# Shaping a minibinder for an LSM domain protein

A phenylalanine sits in a loop of our target, an LSM domain-containing protein from Companilactobacillus, and the opening stretch of an 80-residue minibinder gathers around its ring.

The target sequence, possibly one domain of the protein: MKITDLGGKYVSVKISNGEIFKGFVEFVETEADADDGVSSIDLKGTKQFPYNDVNLRDDEIVSFKIINKKDIQ

The starting binder: QRVEFSSEAAERNFYRANRKLIRRLRKRLLEAQTSPQAAREAKREIEKIERNPVQRAFVQEYLRENPELGPIYERVLRLQ

The predicted pose of the binder on its target:
């Protein structure tokens, strides 16, 4: 499963510095659409940014999993 | 309305999301000129931006730098 499959799902994503973002995948940018060929996702409603999106690139993601909305806290 | 960041990575990821928002907005504005449906979709996105002070600030700065888009943005926002 690739991050480009996560659109419209709630996810928990760990990035290379150890931070974990839990949120709703509002947008997906595919490799074809990306300026430098690296896909990414925009998460909405994270604890870190409850009112704004955060973009997470495939090359900084260590692991991810699909979760339920209730698991965001 | 200051955003506090836990790390430089979080800051970078926050601003990258706003740059991608700008790219999507530009595409929506150009598409809005092609059909009434595209115009309504663009209006819905613009309304979300207008309710988010941080996003609004990014968009307003972009429009200052790209003045040809200002009239399109205003026209779409005013659609019924």
């Amino acid at each position: 499963m690739k991050i480009t499959d996560l659109g419209g799902k709630y996810v928990s994503v760990k990035i290379s510095n150890g931070e974990i973002f839990k949120g709703f995948v509002e947008f997906v940018e595919t490799e074809a659409d990306a300026d430098d060929g690296v896909s990414s996702i925009d998460l909405k409603g994270t604890k870190q940014f409850p009112y704004n999106d955060v973009n997470l690139r495939d090359d900084e993601i260590v692991s991810f999993k699909i979760i339920n909305k209730k698991d965001i806290q | 309305q200051r955003v506090e960041f836990s790390s430089e990575a979080a800051e970078r990821n926050f601003y990258r999301a706003n740059r991608k928002l700008i790219r999507r907005l530009r595409k929506r504005l150009l598409e809005a000129q092609t059909s009434p449906q595209a115009a309504r979709e663009a209006k819905r996105e613009i309304e979300k931006i207008e309710r988010n002070p941080v996003q609004r600030a990014f968009v307003q700065e972009y429009l200052r730098e790209n003045p040809e888009l200002g009239p399109i943005y205003e026209r779409v926002l005013r659609l019924q």

That phenylalanine is the target's F49, and it touches the binder's V3, F5, A10 and F14. From there, the binder's first helix runs across the target's strands. Every structure here, and every gain, loss or tie, is a computed estimate rather than a measurement. Each round makes one or more mutations in the template, the best binder so far, and is compared with it.

## 1. N13Y

The binder's N13, in helix 1, lies against the target's V54 and N55. It hydrogen-bonds to the target's E60, and backbone to backbone with N55. In which direction does N13Y push predicted binding?

Nowhere; it stays about level, and the template stands. Tyrosine keeps the backbone bond and rests on the target's I15, F21, V54 and L56, but loses the bond to E60. The added hydrophobic contact may roughly offset that loss.

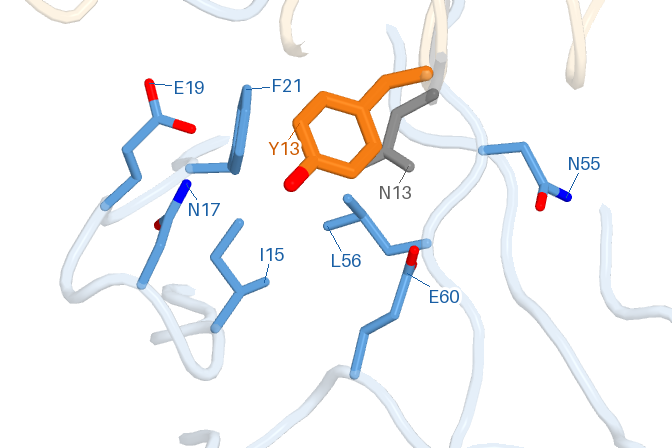
N13Y, with the old side chain in gray, the new one in orange and target residues, including I15, F21, N55, L56 and E60, in blue. Only one of the repeated predictions is pictured each time, with dashes for its possible hydrogen bonds; the text follows the consensus of the predictions, so the two can differ.

## 2. R24K

Farther along helix 1, the binder's R24 leans on the target's F27 and forms a salt bridge with its D42. I'd welcome your opinion on whether R24K pushes the predicted affinity up or down.

Down, so arginine stays. The variant has no reliable modelled position on the target. Lysine keeps the charge but lacks arginine's flat guanidinium group, which probably suits an aromatic ring and a carboxylate at once.

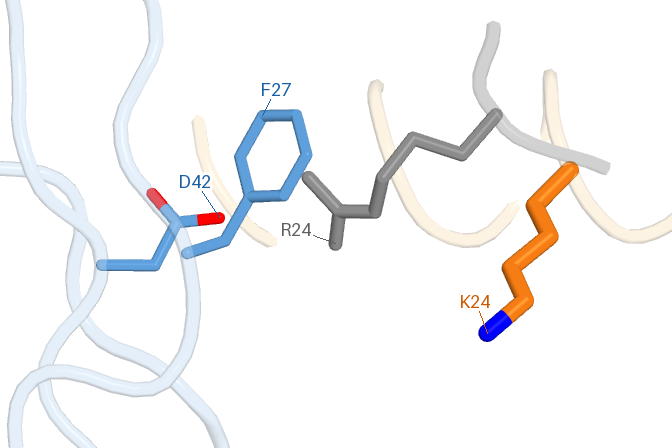
R24K beside the target's F27 and D42.

## 3. V54I

The binder's own V54, in helix 3, just grazes the target's N52. Can you tell me, please, whether predicted binding gets worse or better with V54I?

Worse, most likely, and the mutation is dropped. The complex cannot be modelled with confidence. Room for an extra carbon may be scarce, though so faint a contact explains little.

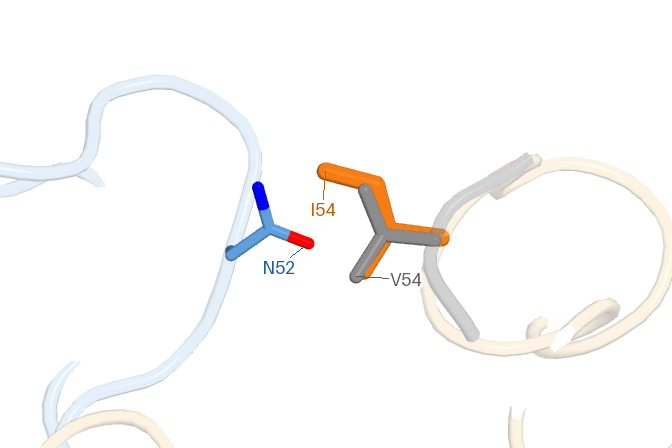
The binder's V54I near the target's N52.

## 4. N52Q

The binder's N52, in a loop, hydrogen-bonds to the backbone of the target's Y51 and to the target's own N52. Which way does N52Q move the computed binding?

Downward, leaving the template unchanged. No trustworthy arrangement of the pair emerges. Glutamine offers the same amide one carbon farther out, so these bonds probably depend on asparagine's shorter reach.

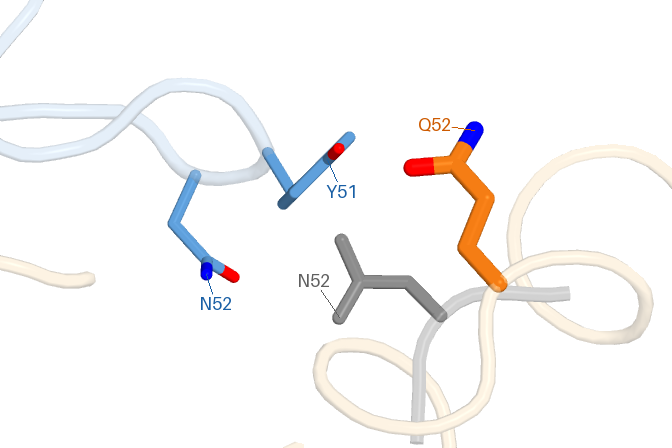
The binder's N52Q, laid onto the earlier design's pose, with the target's Y51 and N52.

## 5. I22M

The binder's I22 belongs to helix 1 but makes no lasting contact with the target. What is your view: does I22M raise or lower the predicted affinity?

It raises it, and this variant becomes the template. Methionine makes no lasting contact either, so the interface does not explain the gain. Its flexible, unbranched side chain may sit better within the binder.

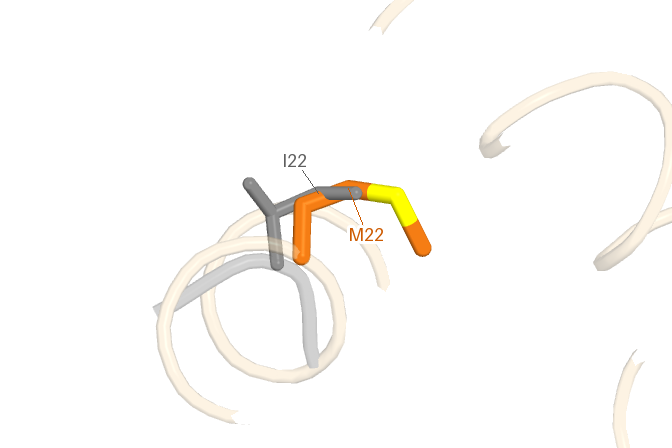
I22M, with no target residue near enough to be drawn.

## 6. N13A

In the new template, the binder's N13 touches the target's N55 and L56, and still bonds to E60 and to the backbone of N55. Can you say whether predicted binding gets worse or better with N13A?

Much better, most likely, and N13A is carried forward. Alanine keeps the backbone bond and nestles against the target's V54, while the binder's S7 gains a hydrogen bond to the target's N17.

As with tyrosine, the bond to E60 proves dispensable. Alanine favors helices and may let this one settle against the strand without having to accommodate a polar amide or a bulky ring.

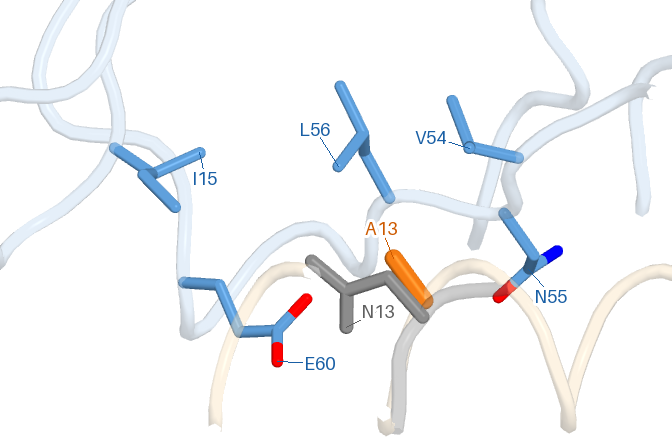
N13A among the target's I15, V54, N55, L56 and E60.

## 7. A10T and A17D

In helix 1, the binder's A10 rests on the target's F49, and its A17 on the target's D53, V54 and N55. In which direction do A10T and A17D together push predicted binding?

Steeply downward, so both alanines remain. The modelled placement becomes unreliable. Threonine may crowd F49, and aspartate may be repelled by the target's D53 and D42, but the two effects cannot be separated.

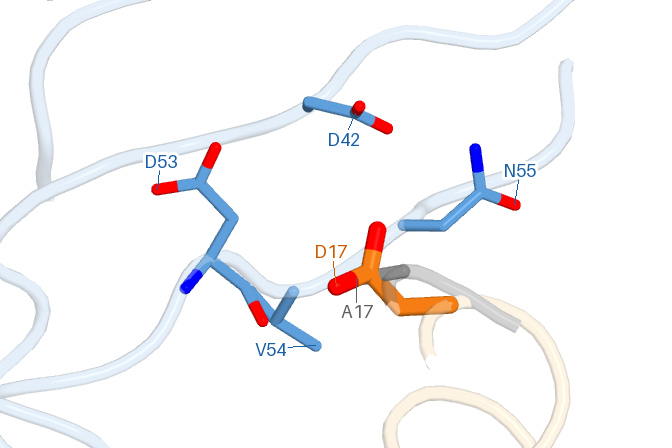
A17D facing the target's D42, D53, V54 and N55.

## 8. R23A and R24K

The binder's R23, in helix 1, now only brushes the target's E29, while R24 holds on to F27 and D42. I'd welcome your opinion on whether R23A with R24K pushes the expected affinity up or down.

Down, and neither is kept. Alanine has no stable target contact, and lysine scarcely reaches F27 and D42. Since R24K alone set back an earlier template, it could account for this result too.

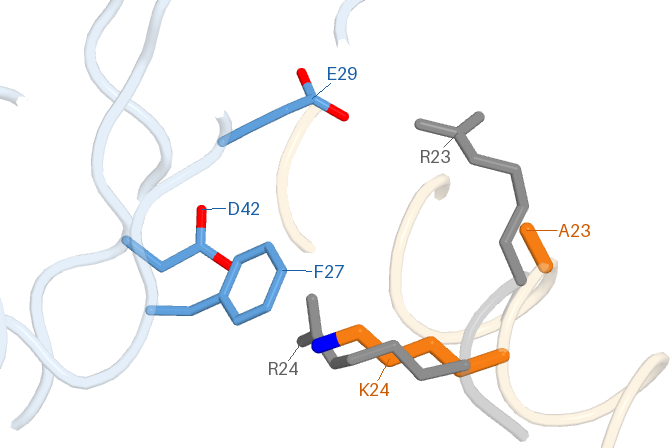
R23A and R24K with the target's F27, E29 and D42.

## 9. R24F

Here a ring replaces the binder's R24, the partner of the target's F27 and D42. Does modelled binding get worse or better with R24F?

Worse, most likely, so the template holds. Phenylalanine finds no lasting contact, even with F27. The binder's K20 picks up a salt bridge to D42 but leaves the target's N55. An uncharged ring apparently cannot do arginine's work.

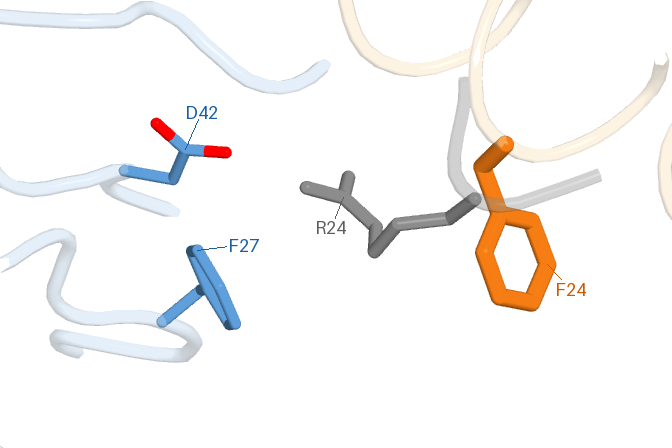
R24F near the target's F27 and D42.

## 10. T34S

The binder's T34, at the far end of helix 1, has no regular contact with the target. Where does T34S send predicted binding?

Nowhere much, and it is not adopted. Serine also stays clear of the target, and losing a methyl group so far from the interface seems to matter little.

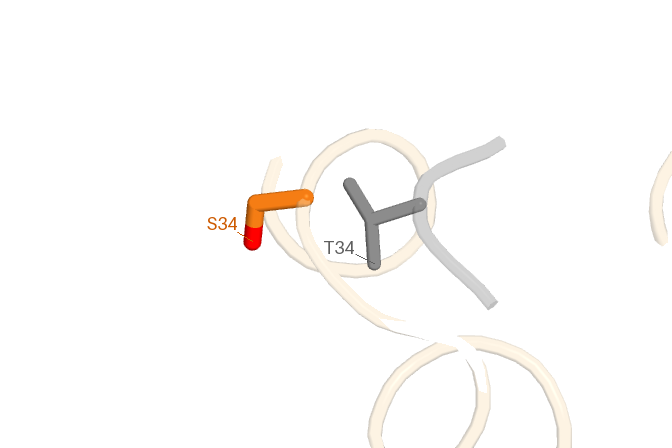
T34S, too far from the target for any of its residues to appear.

## 11. A13E

The binder's A13 sits against the target's V54 and shares a backbone hydrogen bond with its N55. Would you expect A13E to push the computed affinity up or down?

Far down, so alanine stays. The binder no longer has a dependable modelled position. Glutamate would bring a negative charge close to hydrophobic side chains and to the target's E60, which probably explains why it fares so differently from neutral tyrosine.

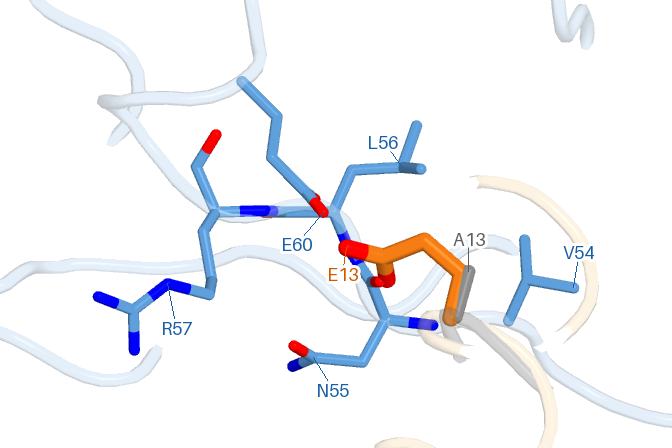
A13E, laid onto the earlier design's pose, with the target's V54, N55, L56, R57 and E60.

## 12. R24Q and V54T

The binder's R24 engages the target's F27 and D42, and the binder's V54 now rests on the target's N52. Can you tell me, please, whether predicted binding gets worse or better with R24Q and V54T?

Much worse, most likely, and both are discarded. Threonine still touches N52, but glutamine keeps no firm contact. The binder's K20 again turns to D42, this time giving up the target's E29 and N55. Losing arginine is a plausible cause, although a polar threonine may share the blame.

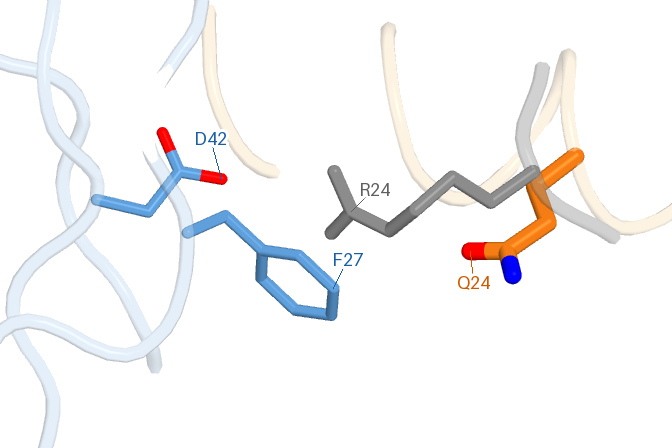
R24Q beside the target's F27 and D42.

## 13. V76I

The binder's V76, in helix 4, does not engage the target. In which direction does V76I push the expected binding?

Neither; it stays about where it was, and valine is retained. Isoleucine also makes no lasting target contact, and the binder seems to absorb the extra carbon easily.

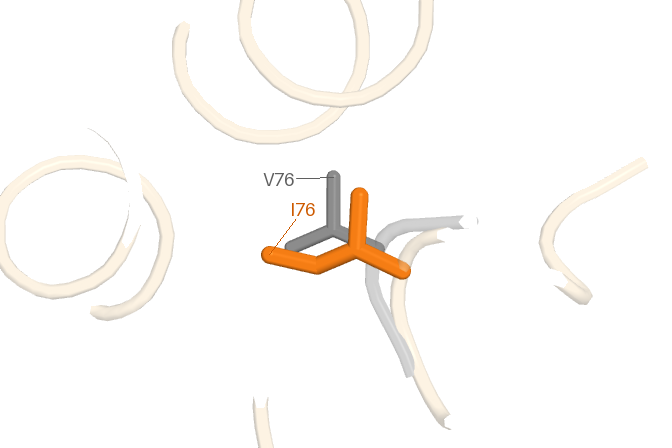
V76I, with no target residue in range.

## 14. R16Y and V54H

The binder's R16, in helix 1, lies along the target's N55 and R57, hydrogen-bonds to N55's side chain and backbone, and forms a salt bridge with E60. The binder's V54 touches the target's N52. I'd welcome your opinion on whether R16Y with V54H pushes the predicted affinity up or down.

Sharply down, and the template is unchanged. No convincing complex is modelled. Tyrosine cannot make the salt bridge, and histidine may fit poorly in valine's place; either or both could be responsible.

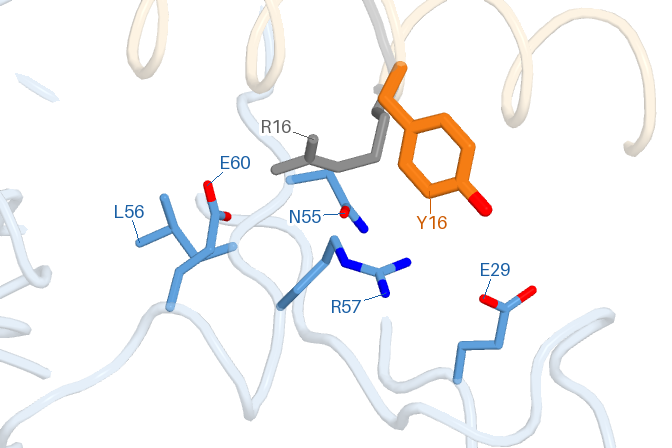
R16Y with the target's E29, N55, L56, R57 and E60.

## 15. N18L and T34S

Neither N18 nor T34, both in the binder's helix 1, keeps up a contact with the target. Can you say whether predicted binding gets worse or better with N18L and T34S?

Much better, most likely, and both enter the template. Leucine lightly touches the target's N52, serine stays away, and the binder's Q55, in helix 3, gains a hydrogen bond to that same N52.

T34S alone made little difference to this template, so N18L is the probable driver. Leucine may firm up the packing between the binder's helices, positioning Q55.

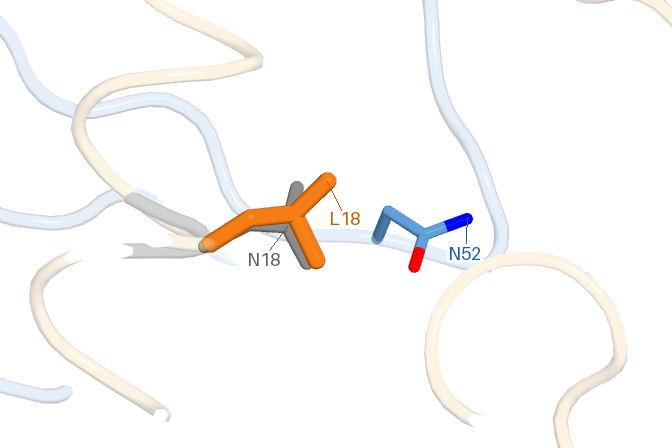
N18L near the target's N52.

## 16. R23Y

In this template, the binder's R23 forms a salt bridge with the target's E29. Which way does R23Y push predicted binding?

Nowhere to speak of, so R23 stays. Tyrosine loses the bridge and finds no replacement. The cost may be small because the binder's K20 also pairs with E29 in the template.

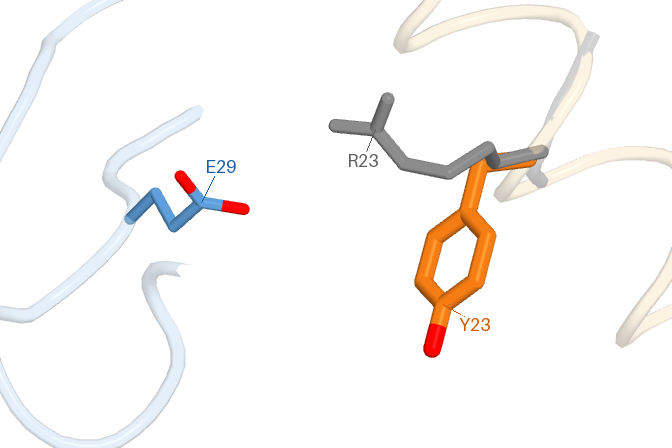
R23Y beside the target's E29.

## The best design overall

The design from round 15 comes out on top, carrying N13A, N18L, I22M and T34S. It is predicted to bind far better than the starting binder, with a confidently modelled interface.

Its sequence: QRVEFSSEAAERAFYRALRKLMRRLRKRLLEAQSSPQAAREAKREIEKIERNPVQRAFVQEYLRENPELGPIYERVLRLQ

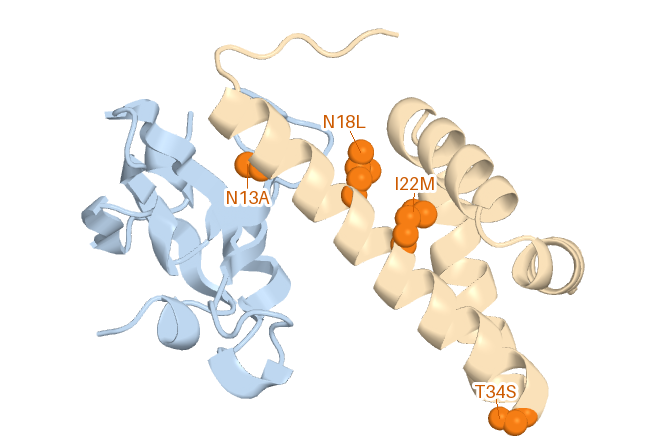
The final complex, with the target in pale blue, the binder in pale orange and the side chains that differ from the start as orange spheres.

## What this target wants

The predictions favor a helix lying close along the target's D53, V54 and N55, with a backbone hydrogen bond from binder position 13 to N55. Alanine does best among the residues tried at 13, and the binder's A10 and A17 are best left small and neutral, though they were only changed together. The binder's V3, F5 and F14 surround the target's F49, and S6 and S7 bond to its E19, but these go untested.

Positive side chains meet the target's acidic ones: R16 with E60, K20 with E29, and R24 with D42. Arginine is preferred at 24, where it also lies on F27, whereas the binder's R23 appears replaceable.

Around the target's Y51 and N52, the predictions favor asparagine at binder position 52 and valine at 54, with Q55 adding a hydrogen bond. Leucine at 18 and methionine at 22 seem to help indirectly. The changes to avoid are negative charge at 13 and probably 17, a longer side chain at 52 or 54, and the loss of R24 or, less certainly, R16.